# Fitting a nanobody to a staphylococcal N-acetyltransferase

This site on a Staphylococcus N-acetyltransferase mixes charged helical side chains with nonpolar strand residues and a tail of leucine, lysine and serine. A binder has to cover the oily surfaces without leaving polar groups cut off from both water and hydrogen-bond partners.

Target sequence: MPLTVQAGRNKFYIGEDETSPQAEITYTFVEEDTIDVTHTFVDPSLRGSGVAKQLFNAVIEKAQNEQLQIIPSCSYVRVQFERDASLQHLLKSSL

Starting nanobody (VHH): QVQLQESGGGLVQAGGSLRLSCAASGYTDSIWYTGWYRQAPGKEREFVAAIFKSGIPDYADSVKGRFTISRDNAKNTVYLQMNSLKPEDTAVYYCAALTFGPGKLRDYWGQGTQVTVSS

The two are predicted to dock like this:
């Protein structure tokens, strides 16, 4: 099974079809420098394969490269920020 | 929507202990993160410790092993137990919370409580 993360329209995904992917993480720009990461989906057949983390890492790399801040509307993404304090500077907040 | 009230500050000698409290009221179910920050005269405000709604804590290196953050969900209160206090810990300590809402993290701050550690 190819586990290649691909960039799509307002998403990163795994699968041959961007509109019906086997896994995806989606975001929307809410400001020029801020994305709201709204949804993470992994087909049950891919659970335990690490794909959700790969998709999350792609979002983090995008945010770092483009100097974006993140709103973690997706619960999976919130858990990742809780578990890795080194990422907290990417959160959209004034703290 | 969220109000934070700090208490427990005061004057203590080096080596002593204090326990700070941050009582939250209002829309407390939306709080995702509660943290403590401190600001000494002439310095920038710095992170001290935080606890997520999940109970996972985080600490600044300068306080690890001496400070412990905890939460009492029944009282909507976060505590900072400060042991082995040093004069360098002297500062105004602020409680801050992040609340999650649609498309936005919102931060709330308390008024601060003074901690003074004499040598």
């Amino acid at each position: 099974m190819p586990l290649t993360v691909q960039a799509g329209r307002n998403k990163f995904y795994i699968g041959e079809d961007e509109t019906s992917p086997q896994a995806e993480i989606t975001y929307t720009f809410v400001e020029e420098d801020t994305i709201d990461v709204t949804h993470t989906f992994v087909d049950p057949s891919l659970r335990g394969s690490g794909v959700a983390k790969q998709l999350f890492n792609a979002v983090i790399e995008k945010a770092q490269n483009e100097q974006l801040q993140i709103i973690p509307s997706c619960s999976y993404v919130r858990v990742q920020f809780e578990r890795d304090a080194s990422l907290q500077h990417l959160l959209k907040s004034s703290l | 929507q969220v109000q934070l009230q700090e208490s427990g500050g005061g004057l203590v000698q080096a080596g002593g202990s204090l326990r700070l409290s941050c009582a939250a009221s209002g829309y407390t179910d939306s709080i995702w993160y509660t943290g403590w920050y401190r600001q000494a005269p002439g310095k920038e405000r710095e992170f001290v410790a935080a606890i997520f709604k999940s109970g996972i804590p985080d600490y600044a290196d300068s306080v690890k092993g001496r400070f412990t953050i905890s939460r009492d969900n029944a009282k909507n209160t976060v505590y900072l137990q400060m042991n082995s206090l040093k004069p360098e810990d002297t500062a105004v300590y602020y409680c801050a919370a992040l609340t999650f809402g649609p498309g936005k993290l919102r931060d709330y701050w308390g008024q601060g409580t003074q901690v003074t550690v004499s040598s």

All structures and binding effects here are computed predictions, not measurements. Numbering runs sequentially along each chain rather than following an antibody scheme.

At the start, the binder's first two recognition loops, CDR1 and CDR2, meet the helix carrying target E82. Its third loop, CDR3, reaches from target P72 to the terminal L95. Each trial is compared with the best design so far, called the parent sequence, and every substitution is in the binder.

## Trial 1: A96→W

A96→W comes out behind in the prediction. This CDR3 alanine only grazes target L95, and the tryptophan variant cannot be placed reliably on the target. The large indole may lack room, since a light contact need not mean an empty pocket. Alanine stays.

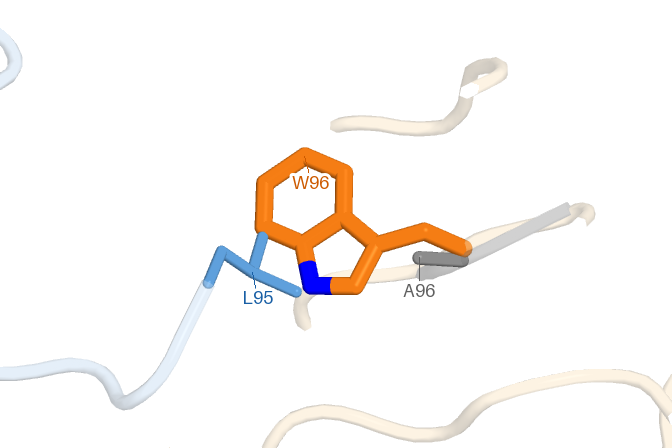
A96→W near target L95, overlaid on the parent pose, with the old side chain gray, the new one orange and the target blue. In every panel, a dashed line is a polar contact in that particular model; the description keeps to bonds found in a majority of the models.

## Trial 2: F52→D

F52→D is expected to hurt binding and is dropped. In CDR2, phenylalanine rests against target E82 and Q88, whereas aspartate yields no dependable binding geometry. Trading a ring for a negative charge beside a glutamate plausibly costs packing and adds repulsion.

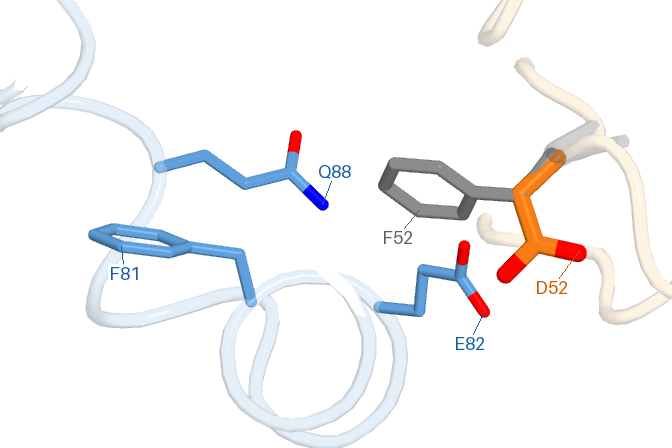
F52→D overlaid on the parent pose, with target F81, E82 and Q88.

## Trial 3: F100→V

F100→V is predicted to stabilize the complex greatly. The CDR3 phenylalanine lies against target P72 and S73, while valine only brushes these and R78. Elsewhere, binder L105 gains contact with target I71, and binder F52 loses target Q88.

A smaller side chain may let the loop settle better along the strand, even though that residue itself touches less. V100 enters the parent sequence.

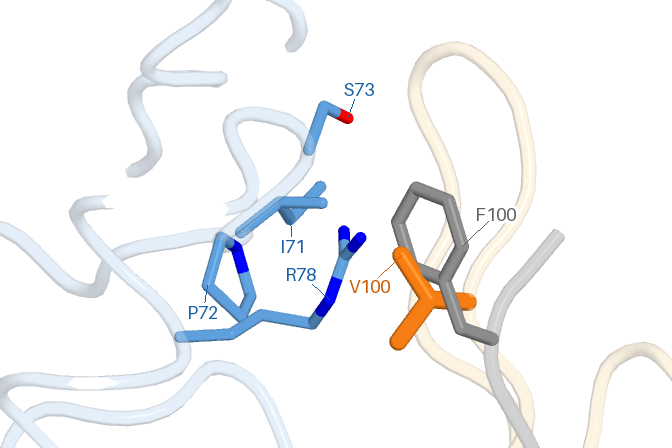
F100→V beside target I71, P72, S73 and R78.

## Trial 4: K53→S

The prediction puts K53→S behind the parent sequence. Neither residue holds a steady target contact from this CDR2 position, yet the variant docks differently. Direct contacts do not explain the result, and lysine is retained.

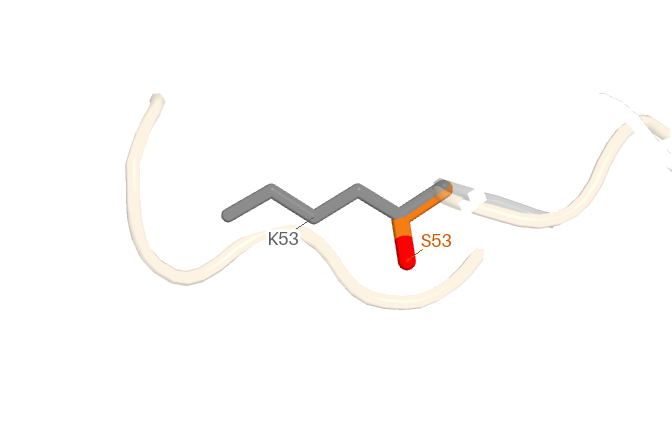
K53→S with the parent laid onto the new pose and no target residue near enough to draw.

## Trial 5: L105→Y

L105→Y is predicted to destabilize the complex. The CDR3 leucine fits against target I71, P72, L91 and K92. Tyrosine adds a hydrogen bond to the K92 backbone but gives up L91, and binder D107 stops packing against target L95. The new bond apparently fails to repay the lost nonpolar contact, so leucine stays.

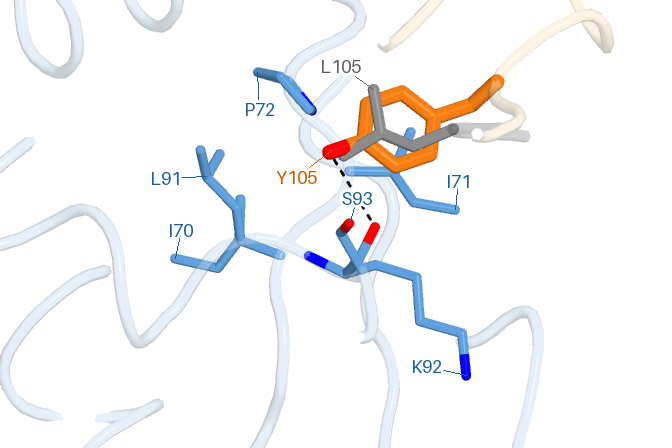
L105→Y among target I70, I71, P72, L91, K92 and S93.

## Trial 6: F52→Y

F52→Y falls far behind in the prediction. Phenylalanine leans on target E82, and adding just a hydroxyl leaves the binder without a trustworthy placement. The ring tip may sit where a polar group finds neither room nor a partner. F52 is kept.

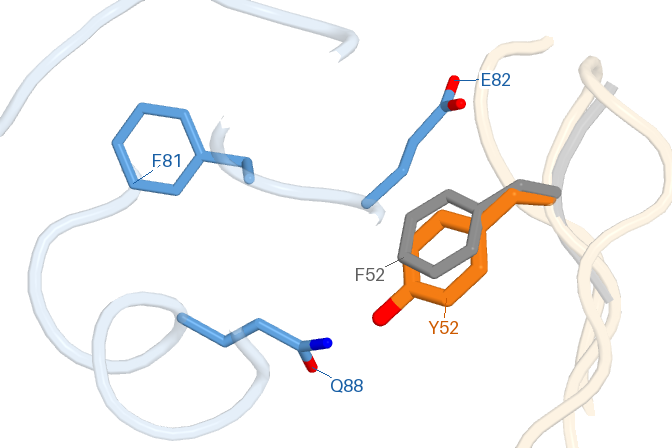
F52→Y overlaid on the parent pose, with target F81, E82 and Q88.

## Trial 7: D107→F

D107→F is expected to hurt binding badly and is set aside. This CDR3 aspartate hydrogen-bonds to target S94 and lies against L95. The variant has no reliable pose to inspect, but a phenyl ring cannot supply that bond and may crowd the tail.

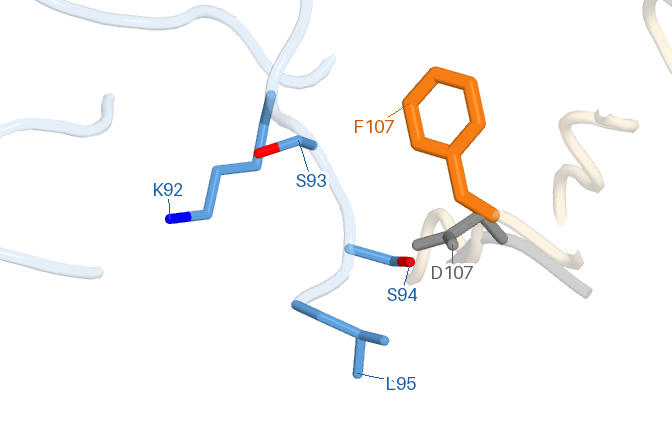
D107→F near target K92, S93, S94 and L95.

## Trial 8: V100→I

V100→I comes out about level in the prediction. Valine skims target P72, S73 and R78. The longer isoleucine presses against R78, while binder L105 loses its packing with target P72. Gain and loss may cancel, and the parent sequence keeps valine.

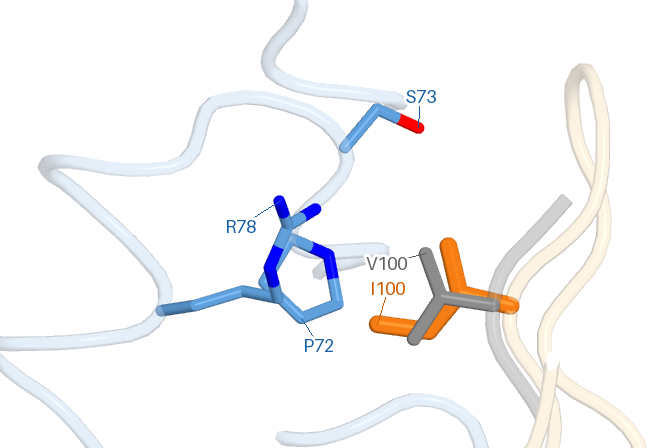
V100→I beside target P72, S73 and R78.

## Trial 9: D107→S

D107→S is expected to help binding. Like aspartate, serine hydrogen-bonds to target S94 and contacts L95, so the contacts alone do not explain the gain. A neutral hydroxyl may be cheaper to withdraw from water than a carboxylate, while still offering the bond that phenylalanine cannot. S107 is carried forward.

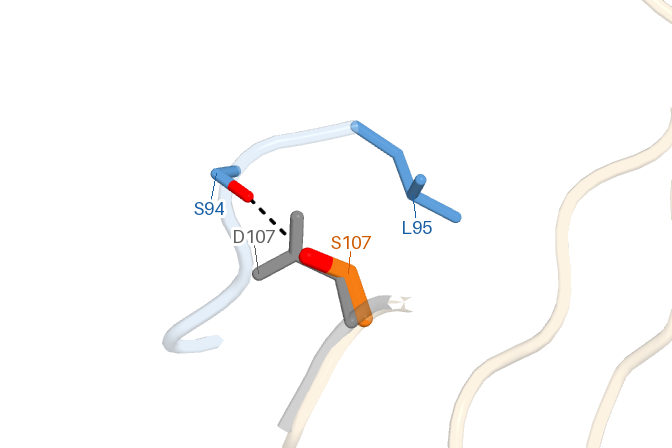
D107→S next to target S94 and L95.

## Trial 10: K104→Y

With K104→Y, the design moves ahead in the prediction. Both side chains make only glancing contact with target I71, but binder V100 now sits firmly against target P72. The benefit may be indirect, arising from the shape of CDR3. Y104 joins the parent sequence.

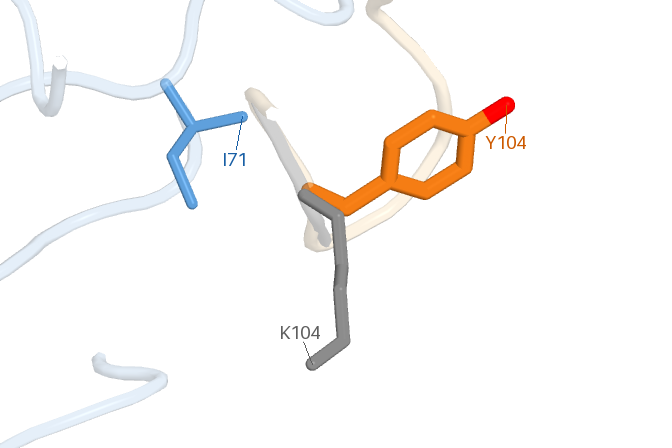
K104→Y near target I71.

## Trial 11: W32→D

W32→D is predicted to destabilize the complex severely. The CDR1 tryptophan spans target P72, R78, F81, E82 and L91 and hydrogen-bonds to E82. Aspartate holds no lasting contact, and the binder shifts position.

An indole offers a broad nonpolar face together with a hydrogen-bond donor, which likely suits this mixed surface. Aspartate's side chain offers neither, and W32 remains.

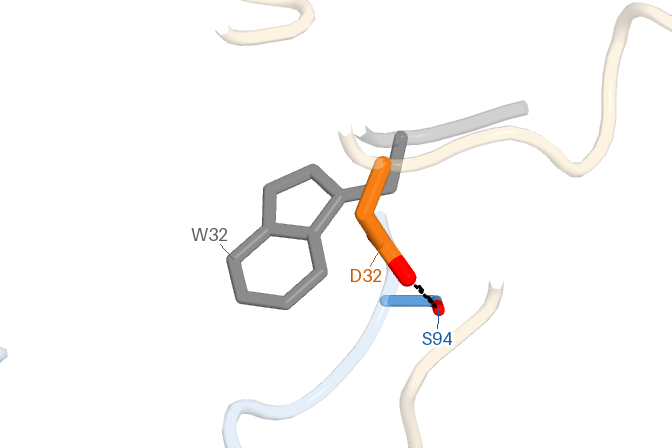
W32→D with the parent laid onto the new pose, showing target S94.

## Trial 12: S54→Y

S54→Y comes out far behind in the prediction. The CDR2 serine hydrogen-bonds to target E82, whereas tyrosine lies against target R78 in an altered pose. Both carry a hydroxyl, but tyrosine probably holds it too far from the backbone to make the same bond. Serine stays.

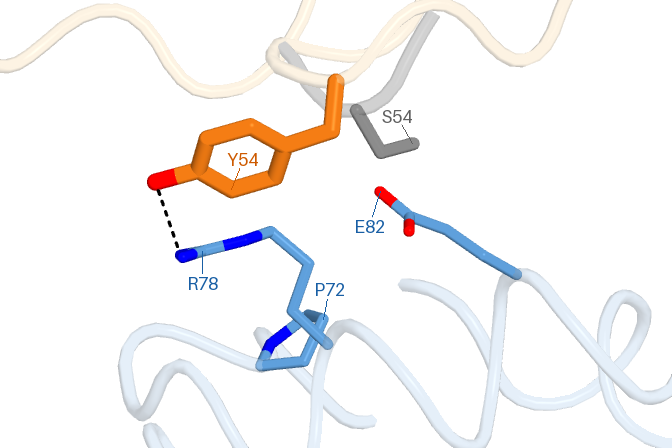
S54→Y with the parent laid onto the new pose, showing target P72, R78 and E82.

## Trial 13: V100→I

In a parent sequence now carrying S107 and Y104, V100→I is expected to hurt binding. Isoleucine keeps valine's contact with target P72 and adds R78, but binder L105 again loses P72. With valine already seated on the proline, extra bulk may offer less compensation than in trial 8. A substitution's effect can depend on its neighbors, and here valine is retained.

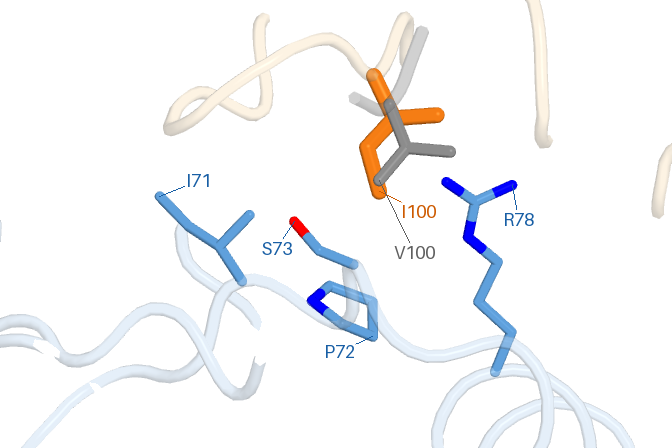
V100→I among target I71, P72, S73 and R78.

## Trial 14: F52→Y

In the updated parent sequence, F52→Y is again predicted to destabilize the complex sharply. Where phenylalanine meets target E82, tyrosine instead meets target L91 and S93, and binder A96 loses its packing with target L95. The change of partners suggests that the original arrangement accommodates the hydroxyl poorly. Phenylalanine stays.

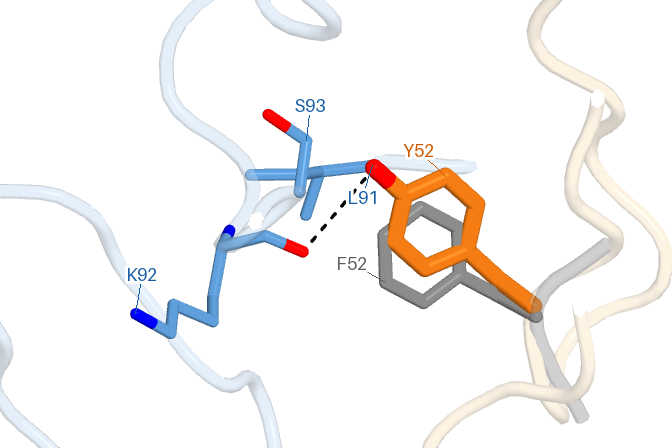
F52→Y with the parent laid onto the new pose, showing target L91, K92 and S93.

## Trial 15: G101→I

The prediction places G101→I far behind. This CDR3 glycine lightly touches target I71 and S73. Isoleucine grazes only S73, and binder V100 loses its seat on target P72. Glycine permits backbone angles that a branched residue resists, so the loop may need that freedom. G101 is kept.

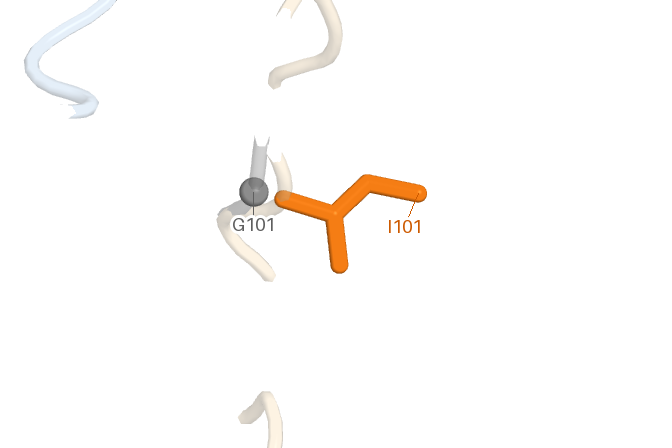
G101→I, with no target residue near enough to draw.

## Trial 16: Y104→F

Y104→F leaves predicted binding essentially unchanged. Either ring only brushes target I71, which suggests that the hydroxyl adds little to tyrosine's advantage over lysine. The parent sequence keeps Y104.

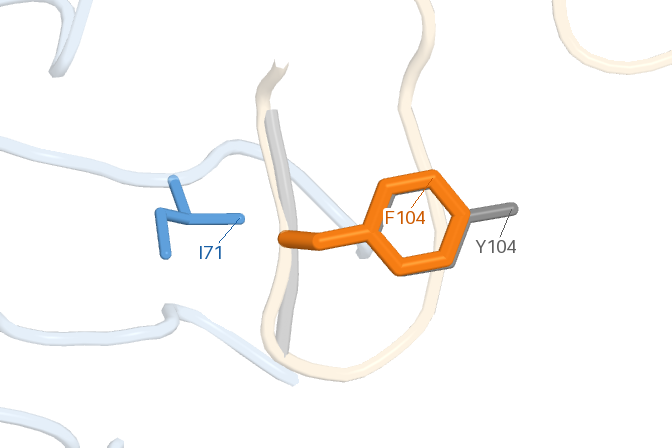
Y104→F near target I71.

## The resulting design: F100→V + K104→Y + D107→S

The best design in the series combines F100→V + K104→Y + D107→S, all in CDR3. It comes out far ahead of the start in the prediction, and its interface is modelled with confidence.

Final sequence: QVQLQESGGGLVQAGGSLRLSCAASGYTDSIWYTGWYRQAPGKEREFVAAIFKSGIPDYADSVKGRFTISRDNAKNTVYLQMNSLKPEDTAVYYCAALTVGPGYLRSYWGQGTQVTVSS

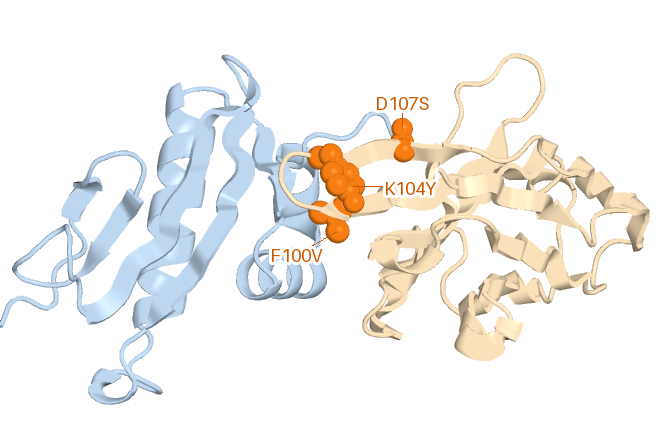
The final complex, with the target pale blue, the binder pale orange and the side chains from F100→V + K104→Y + D107→S as orange spheres.

## What this target wants from a binder

Around target E82, the predictions favor a broad, hydrogen-bonding tryptophan at binder position 32, a plain phenyl ring at 52 and a short hydroxyl side chain at 54. Aspartate at 32 or 52 and tyrosine at 52 or 54 are expected to hurt, as is serine in place of K53.

Along target I71 and P72, they favor a compact valine at binder position 100, glycine at 101, an aromatic ring at 104 and leucine at 105. The backbone of binder G103 also hydrogen-bonds to target D36 in the final model. The fit of the whole loop seems to matter most, since larger residues at 100, 101 or 105 bring no predicted gain and usually a loss.

At the target's tail, the predictions favor a small, neutral partner for S94, supplied by binder S107. Target L95 is cradled by that serine and by binder Y33, A96, L98 and W109, although Y33, L98 and W109 are never varied. Bulky aromatics at 96 or 107 are predicted to destabilize the complex despite the nearby leucine, so these positions are best kept small.